# Interface mutations in a minibinder against NapD

The target is the chaperone NapD from Pseudomonadota.

Target sequence: MNIAGVLIHSLPGSTETVKHSLTTLPGVEVHAVSADGRMVVTVEGESADALADAFRGFNNMSGVLSAAMVYHHFDSDSGQET

Starting minibinder sequence: QSSIEEAIEKFAEQDPKLGKLLRKMVKALKKGKSPEEMITFLEALLEITGGSPLVRRMVELFKKIVEEFEENQ

The two are predicted to dock like this:
């Protein structure tokens, strides 16, 4: 199981566009959206590399001010965390 | 453990989507993931949902699970 919790902050005028773009991505779930453009998102994928690619996509998305990975878990870990 | 599993199952009946997320977070905890980042994520979810009662219950349940897990270490 590979999953990450991501906090996205978009320009307020871009919130709906960013939300729509996120929902087109495989394994992405939007759990909450605030009026000021903050979004709580999870992304689930086949590998740590797939999650890293998705996260890079969030940061490159038009209208996104910032994306921060708040939590992650990759099954290839031995149960250690940083 | 069995009472924790029952509590998770009961929560998941109320919201299967958040219940699935909770189960994944508990699995990460059992594999040694420090809970701090996961709690930070859940508190962000609670804030952004405007203090959703369901999300508050999720946060409280996860914190209880963390306490039980750390107590049995």
């Amino acid at each position: 199981m590979n999953i990450a919790g991501v906090l996205i902050h978009s320009l307020p005028g871009s919130t709906e566009t960013v939300k729509h773009s996120l929902t087109t991505l495989p394994g992405v779930e939007v759990h909450a959206v605030s009026a000021d453009g903050r979004m709580v998102v999870t992304v689930e994928g086949e590998s740590a590399d797939a999650l890293a690619d998705a996260f890079r996509g969030f940061n490159n998305m038009s209208g996104v001010l910032s994306a921060a990975m708040v939590y992650h878990h990759f099954d290839s870990d031995s149960g250690q965390e940083t | 453990q069995s009472s924790i599993e029952e509590a998770i199952e009961k929560f998941a009946e109320q919201d299967p989507k958040l219940g699935k997320l909770l189960r994944k977070m508990v699995k990460a905890l059992k594999k040694g993931k420090s809970p701090e980042e996961m709690i930070t994520f859940l508190e962000a979810l609670l804030e952004i949902t405007g203090g959703s009662p369901l999300v508050r219950r999720m946060v409280e349940l996860f914190k209880k699970i963390v306490e039980e897990f750390e107590e049995n270490q």

All structures and binding effects described here are computed rather than measured.

## E37D + L45V

The starting design is the first reference. In its third helix, E37 rests against target Y71, and L45 against target H31 and V40. With E37D + L45V in place, predicted binding is weaker than for the reference. D37 only grazes Y71, V45 no longer reaches H31, and binder K20 replaces K17 in a salt bridge to target E29. Both new side chains may be too short to cover this surface.

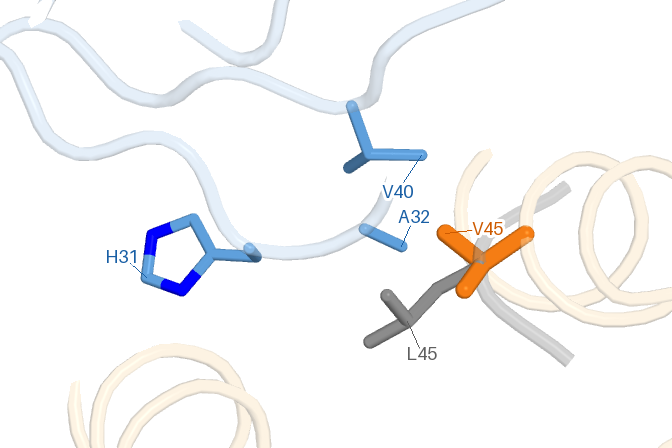
Close-up of L45V near target H31, A32 and V40, with the old side chain gray, the new one orange and target residues blue. Here and below, any dashes link polar atoms that lie close in one sampled model; the discussion ignores those that don't recur across predictions.

## A28G + F41Y

A28, in helix 2, touches target H73, while F41, in helix 3, lies across target G5, V40, T42, V70 and Y71. Computationally, this variant binds less favorably than the reference. Y41 adds contact with target L7 and a hydrogen bond to the target V41 backbone, but G28 scarcely reaches H73, and binder K31 and K33 lose polar contacts. Helix destabilization by glycine or the cost of burying a hydroxyl could be responsible.

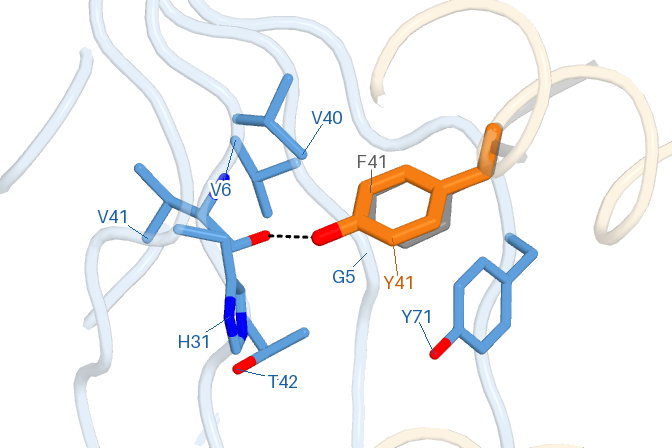
F41Y with target G5, V6, H31, V40, V41, T42 and Y71.

## K17N + E37L

K17, in helix 2, lies against target E29 and H31 and forms a salt bridge with E29; E37 contacts target Y71. The K17N + E37L change is predicted to hurt binding. N17 loses the salt bridge and only brushes H31, and L37 largely lets go of Y71. Either loss could explain the decline.

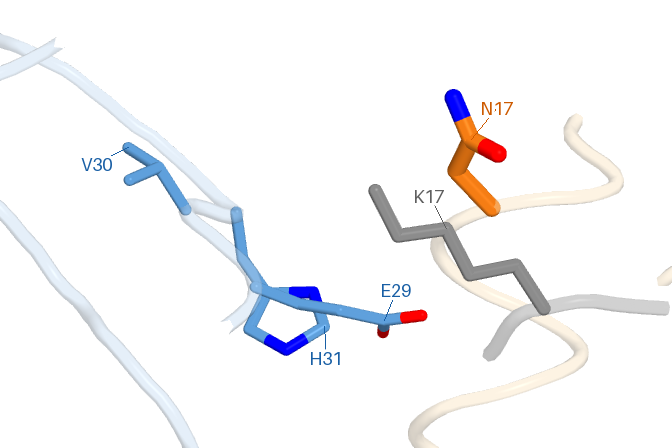
K17N with target E29, V30 and H31.

## K17L + E47Y

Both original residues form salt bridges: K17 with target E29, and E47, in helix 3, with target R38. Modelled binding deteriorates relative to the reference. L17 preserves the packing against E29 and H31 but carries no charge, and Y47 finds no stable partner. The lost charge pairs probably matter, although their contributions cannot be separated.

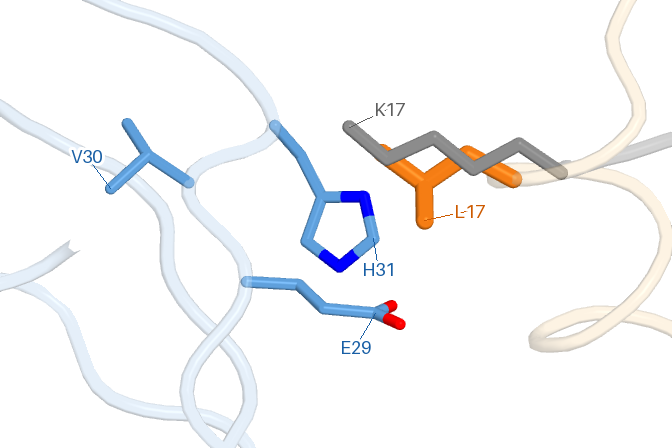
K17L with target E29, V30 and H31.

## I48V

I48, in helix 3, sits against the target strand residues A32, V33, S34, R38 and V40. With I48V in place, predicted binding is stronger, and this variant becomes the reference. V48 touches the same residues, so the contacts do not explain the gain. A side chain one carbon smaller may simply fit more comfortably.

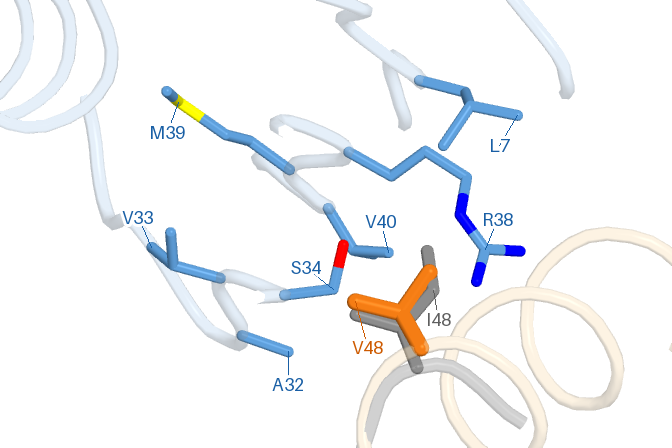
I48V with target L7, A32, V33, S34, R38, M39 and V40.

## L45Y + V48R

L45 covers target H31 and V40, and V48, a helical turn away, occupies the patch between target A32 and V40. Computationally, this variant binds far less favorably than the reference. No reliable bound arrangement emerges, so new contacts cannot be assigned. Both replacements are bulkier and may crowd the strands, and arginine would bring a positive charge close to target R38.

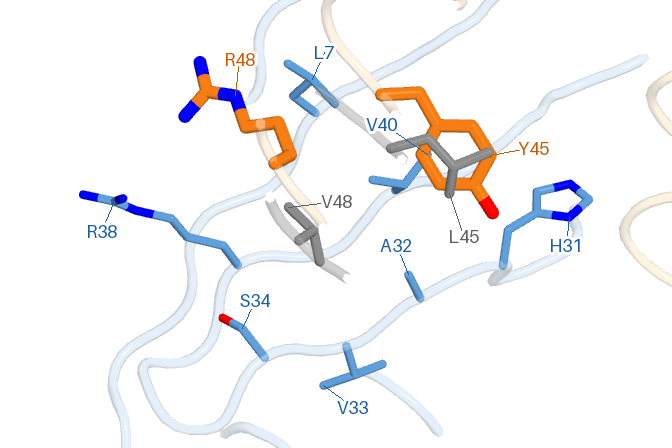
V48R and L45Y with target L7, H31, A32, V33, S34, R38 and V40.

## K24F

K24, in helix 2, lies along target M1 and E44 and forms a salt bridge with E44. The K24F change is predicted to hurt binding. F24 keeps both neighbors and also reaches target I3, while binder K20 takes over the pairing with E44. This single mutation suggests that extra hydrophobic contact does not make up for losing the lysine's own salt bridge.

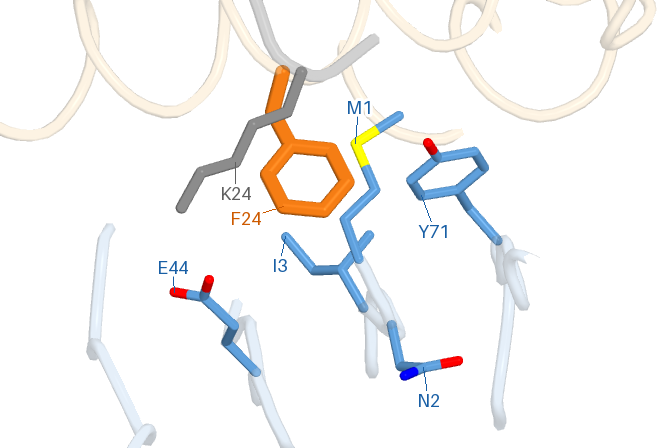
K24F with target M1, N2, I3, E44 and Y71.

## A28T + K31E

In helix 2, A28 touches target H73 and K31 forms a salt bridge with target D75. Modelled binding improves, and both mutations enter the reference. T28 retains the H73 contact. E31 lies against H73 and hydrogen-bonds to it and to the target M1 backbone. These bonds may outweigh the lost salt bridge and the like charge of nearby D75, although T28 could also contribute.

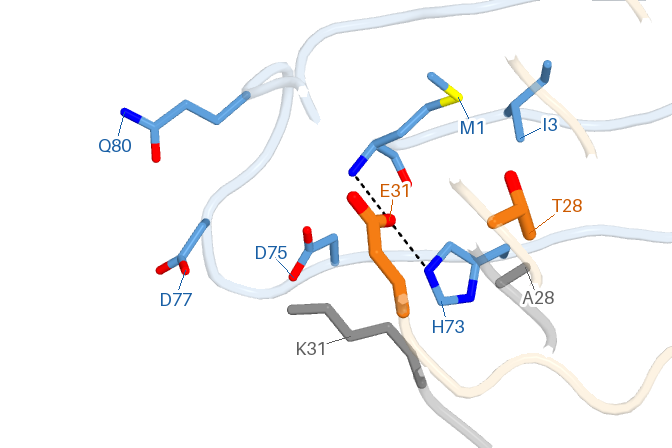
K31E and A28T with target M1, I3, H73, D75, D77 and Q80.

## E31Y + K33L + F41M + A44V

E31 bonds to target M1 and H73, and the loop residue K33 touches H73 and bonds to the target H72 backbone. In helix 3, F41 spans the target strands, while A44 only grazes target V40. With these mutations in place, predicted binding is much weaker than for the reference.

Y31 and L33 touch H73 without the hydrogen bonds, and M41 loses target T42 and V70. V44 reaches target L7, but binder E37, T40 and V48 each lose contact with part of the surface. Losses in both helices probably add up.

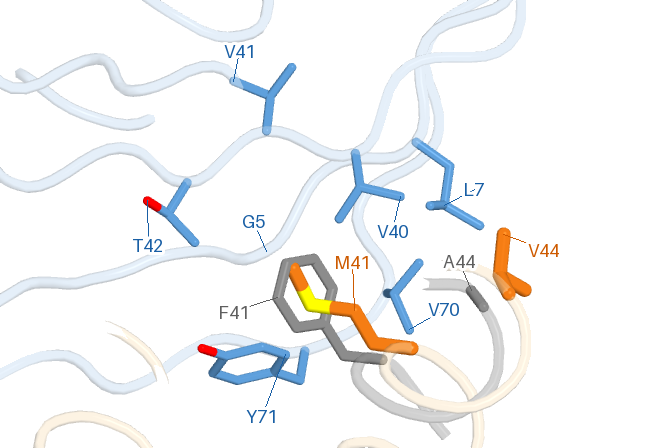
F41M and A44V with target G5, L7, V40, V41, T42, V70 and Y71.

## E31L + K33I + E37F + F41M

E31 and K33 supply hydrogen bonds around target M1, H72 and H73, while E37 and F41 both contact target Y71. Computationally, this variant binds far less favorably than the reference. L31 cannot make the glutamate's bonds, I33 and F37 make only marginal contact, and M41 again misses target T42 and V70. Nonpolar side chains appear to be poor substitutes for the polar network, and methionine may cover the strands less well than a flat ring.

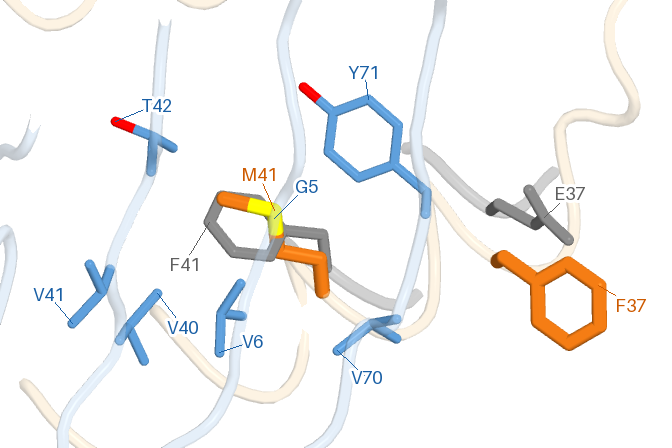
F41M and E37F with target G5, V6, V40, V41, T42, V70 and Y71.

## K24L + E31Q

In the current reference, K24 touches target M1 and I3 and pairs with target E44; E31 bonds to target M1 and H73. The K24L + E31Q change is predicted to hurt binding severely. L24 loses E44, which pairs with binder K20 instead. Q31 keeps a hydrogen bond to H73 but not to the M1 backbone. Because glutamine and glutamate are similar in shape, the charge may matter here, although K24L confounds the comparison.

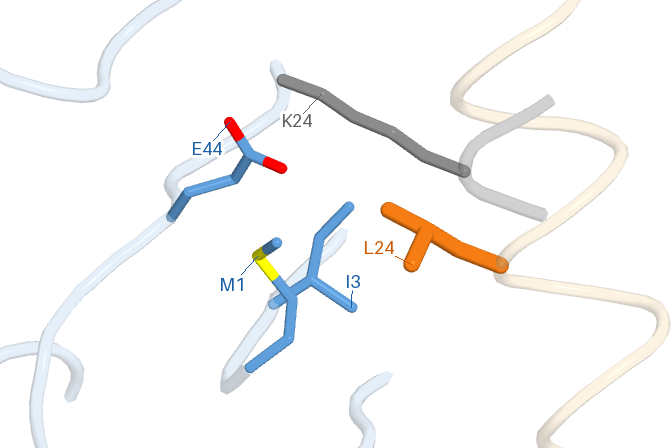
K24L with target M1, I3 and E44.

## K33A

K33, in the loop between helices 2 and 3, touches target H73 and hydrogen-bonds to the target H72 backbone. Modelled binding holds steady, and the reference is unchanged. A33 still touches H73, and binder T28 gains contact with target M1. The H72 bond therefore seems dispensable, which makes its loss an unlikely main cause of the earlier declines.

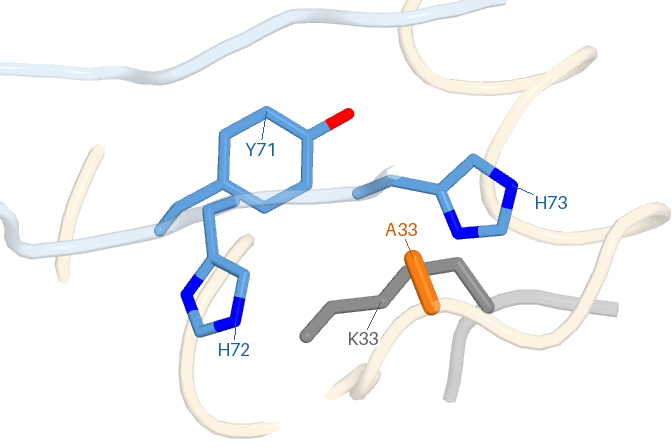
K33A with target Y71, H72 and H73.

## K24Y + E31A + K33N + M38I

K24 pairs with target E44, E31 and K33 bond to the target around M1, H72 and H73, and M38, in helix 3, rests against target Y71. With these mutations in place, predicted binding is much weaker than for the reference. N33 hydrogen-bonds to Y71, H73 and the H72 backbone, and I38 keeps Y71. However, Y24 lacks the salt bridge and A31 hardly reaches H73. New bonds from the loop apparently cannot offset the losses in helix 2.

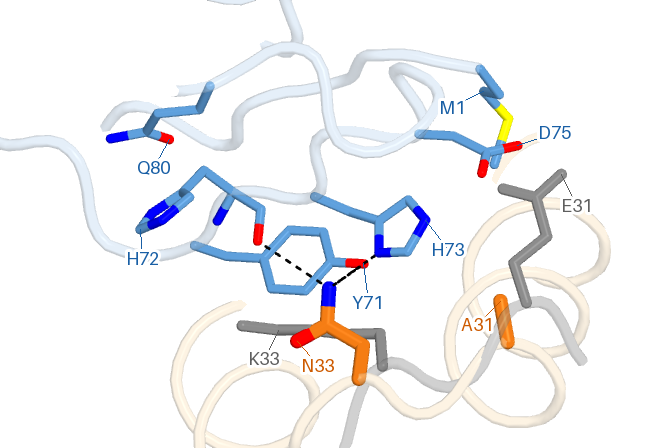
K33N and E31A with target M1, Y71, H72, H73, D75 and Q80.

## K33A + E37K + A44H + E47D

K33 contacts target H72 and H73, E37 rests against target Y71, A44 grazes target V40, and E47 pairs with target R38. Computationally, this variant binds more favorably and becomes the reference, carrying all its mutations forward.

A33 touches H73, K37 preserves the Y71 contact, and D47 retains the salt bridge. H44 reaches target L7 and V70, covering hydrophobic surface that alanine left open. This is a plausible source of the gain, but only K33A has been tested alone, with a neutral result.

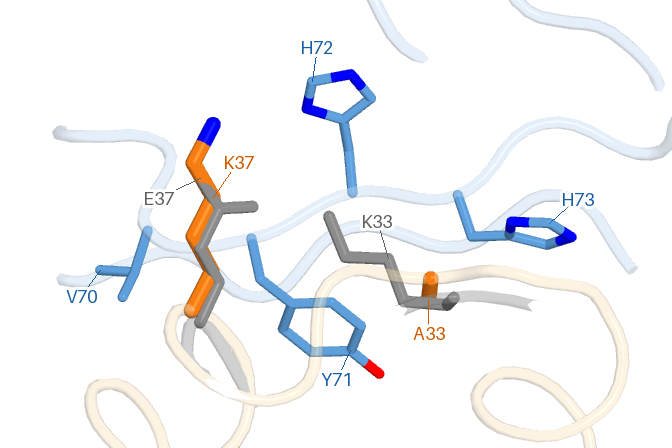
K33A and E37K with target V70, Y71, H72 and H73.

## M25L + M38Q

M25, in helix 2, makes only marginal contact with target Y71, whereas M38 lies against it. The M25L + M38Q change is predicted to be neutral for binding, and the reference stays. L25 and Q38 both contact Y71, and Q38 and binder T28 hydrogen-bond to it. The added contacts bring no evident benefit, perhaps because the new bonds merely replace bonds to water.

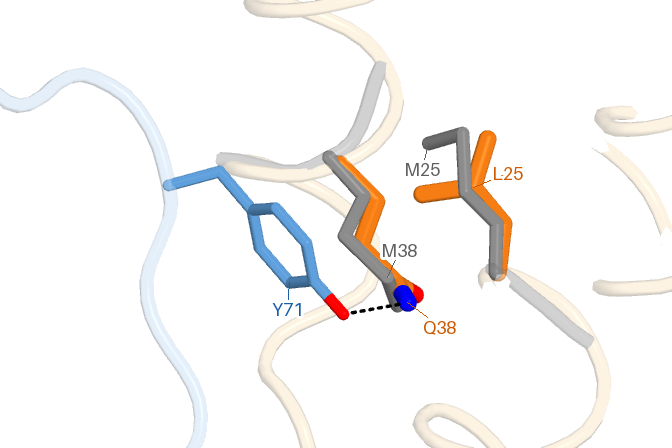
M38Q and M25L with target Y71.

## T28F + E31K

T28 touches target M1 and H73, the same residues to which E31 hydrogen-bonds. Modelled binding deteriorates sharply relative to the reference. F28 adds contact with target I3, but binder K24 loses M1. K31 restores the original salt bridge to target D75 at the expense of the glutamate's hydrogen bonds. Those bonds may be worth more than the charge pair, and the large ring may also crowd M1.

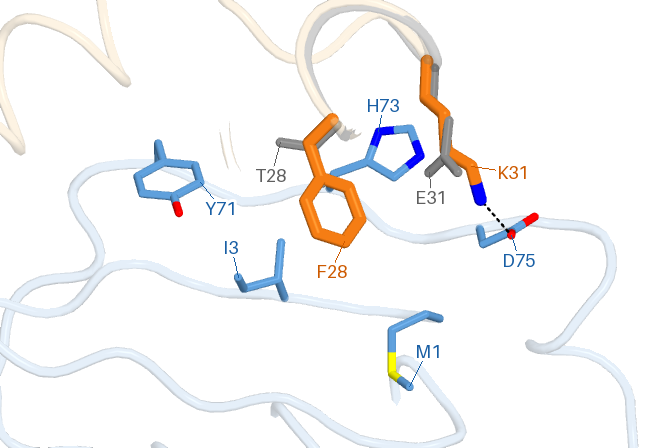
T28F and E31K with target M1, I3, Y71, H73 and D75.

## E31Q + A33V + M38R + F41L

E31 bonds to target M1 and H73, A33 touches H73, M38 contacts target Y71, and F41 covers the strands from target G5 to Y71. With these mutations in place, predicted binding is much weaker than for the reference. V33 adds contact with target E81 and R38 of the binder keeps Y71, but Q31 again misses the M1 backbone and L41 loses target V41 and T42. The changes at 31 and 41 are the likeliest causes, although neither is isolated.

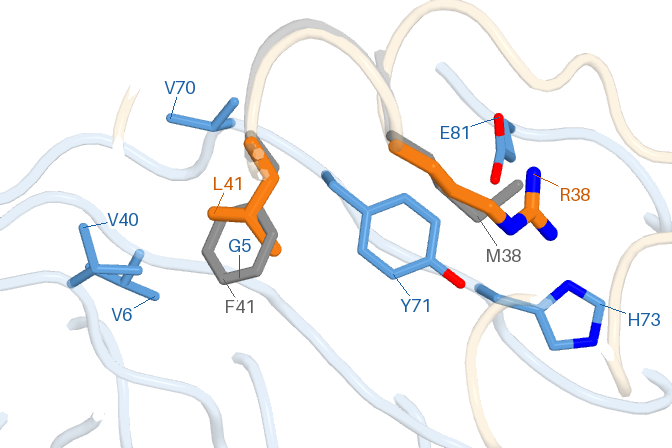
F41L and M38R with target G5, V6, V40, V70, Y71, H73 and E81.

## The best design

The best design overall carries A28T + K31E + K33A + E37K + A44H + E47D + I48V. It is predicted to bind far better than the starting design, and its interface is modelled with confidence.

Final sequence: QSSIEEAIEKFAEQDPKLGKLLRKMVKTLKEGASPEKMITFLEHLLDVTGGSPLVRRMVELFKKIVEEFEENQ

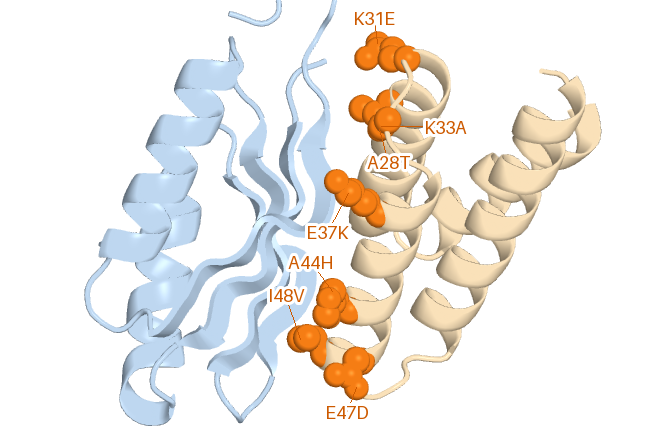
The final complex, with the target pale blue, the binder pale orange and side chains that differ from the start shown as orange spheres.

## What the target favors

Along the target's strands, the predictions favor close-fitting, mostly hydrophobic side chains from binder helix 3. These are phenylalanine at 41 over target G5, V40, T42, V70 and Y71, leucine at 45 against target H31 and V40, and a small valine at 48. Histidine at 44 extends the coverage to target L7 and V70. An acidic residue at 47 pairs with target R38, and glutamate or lysine at 37 keeps contact with target Y71.

From helix 2, the predictions favor lysine at 24 opposite target E44, a compact threonine at 28, and glutamate at 31 bonding to target H73 and the M1 backbone. Every variant that replaces this glutamate fares much worse, though each carries other mutations. Position 33 tolerates alanine, and extra contacts to target Y71 from 25 and 38 offer no clear gain.

The predictions argue against replacing F41 or E31, adding bulk at 45 and 48 together, and trading the charged residues at 17, 24 or 47 for uncharged ones. Of these warnings, only the one for position 24 rests on a single mutation, and K17 is not among the final design's contacts.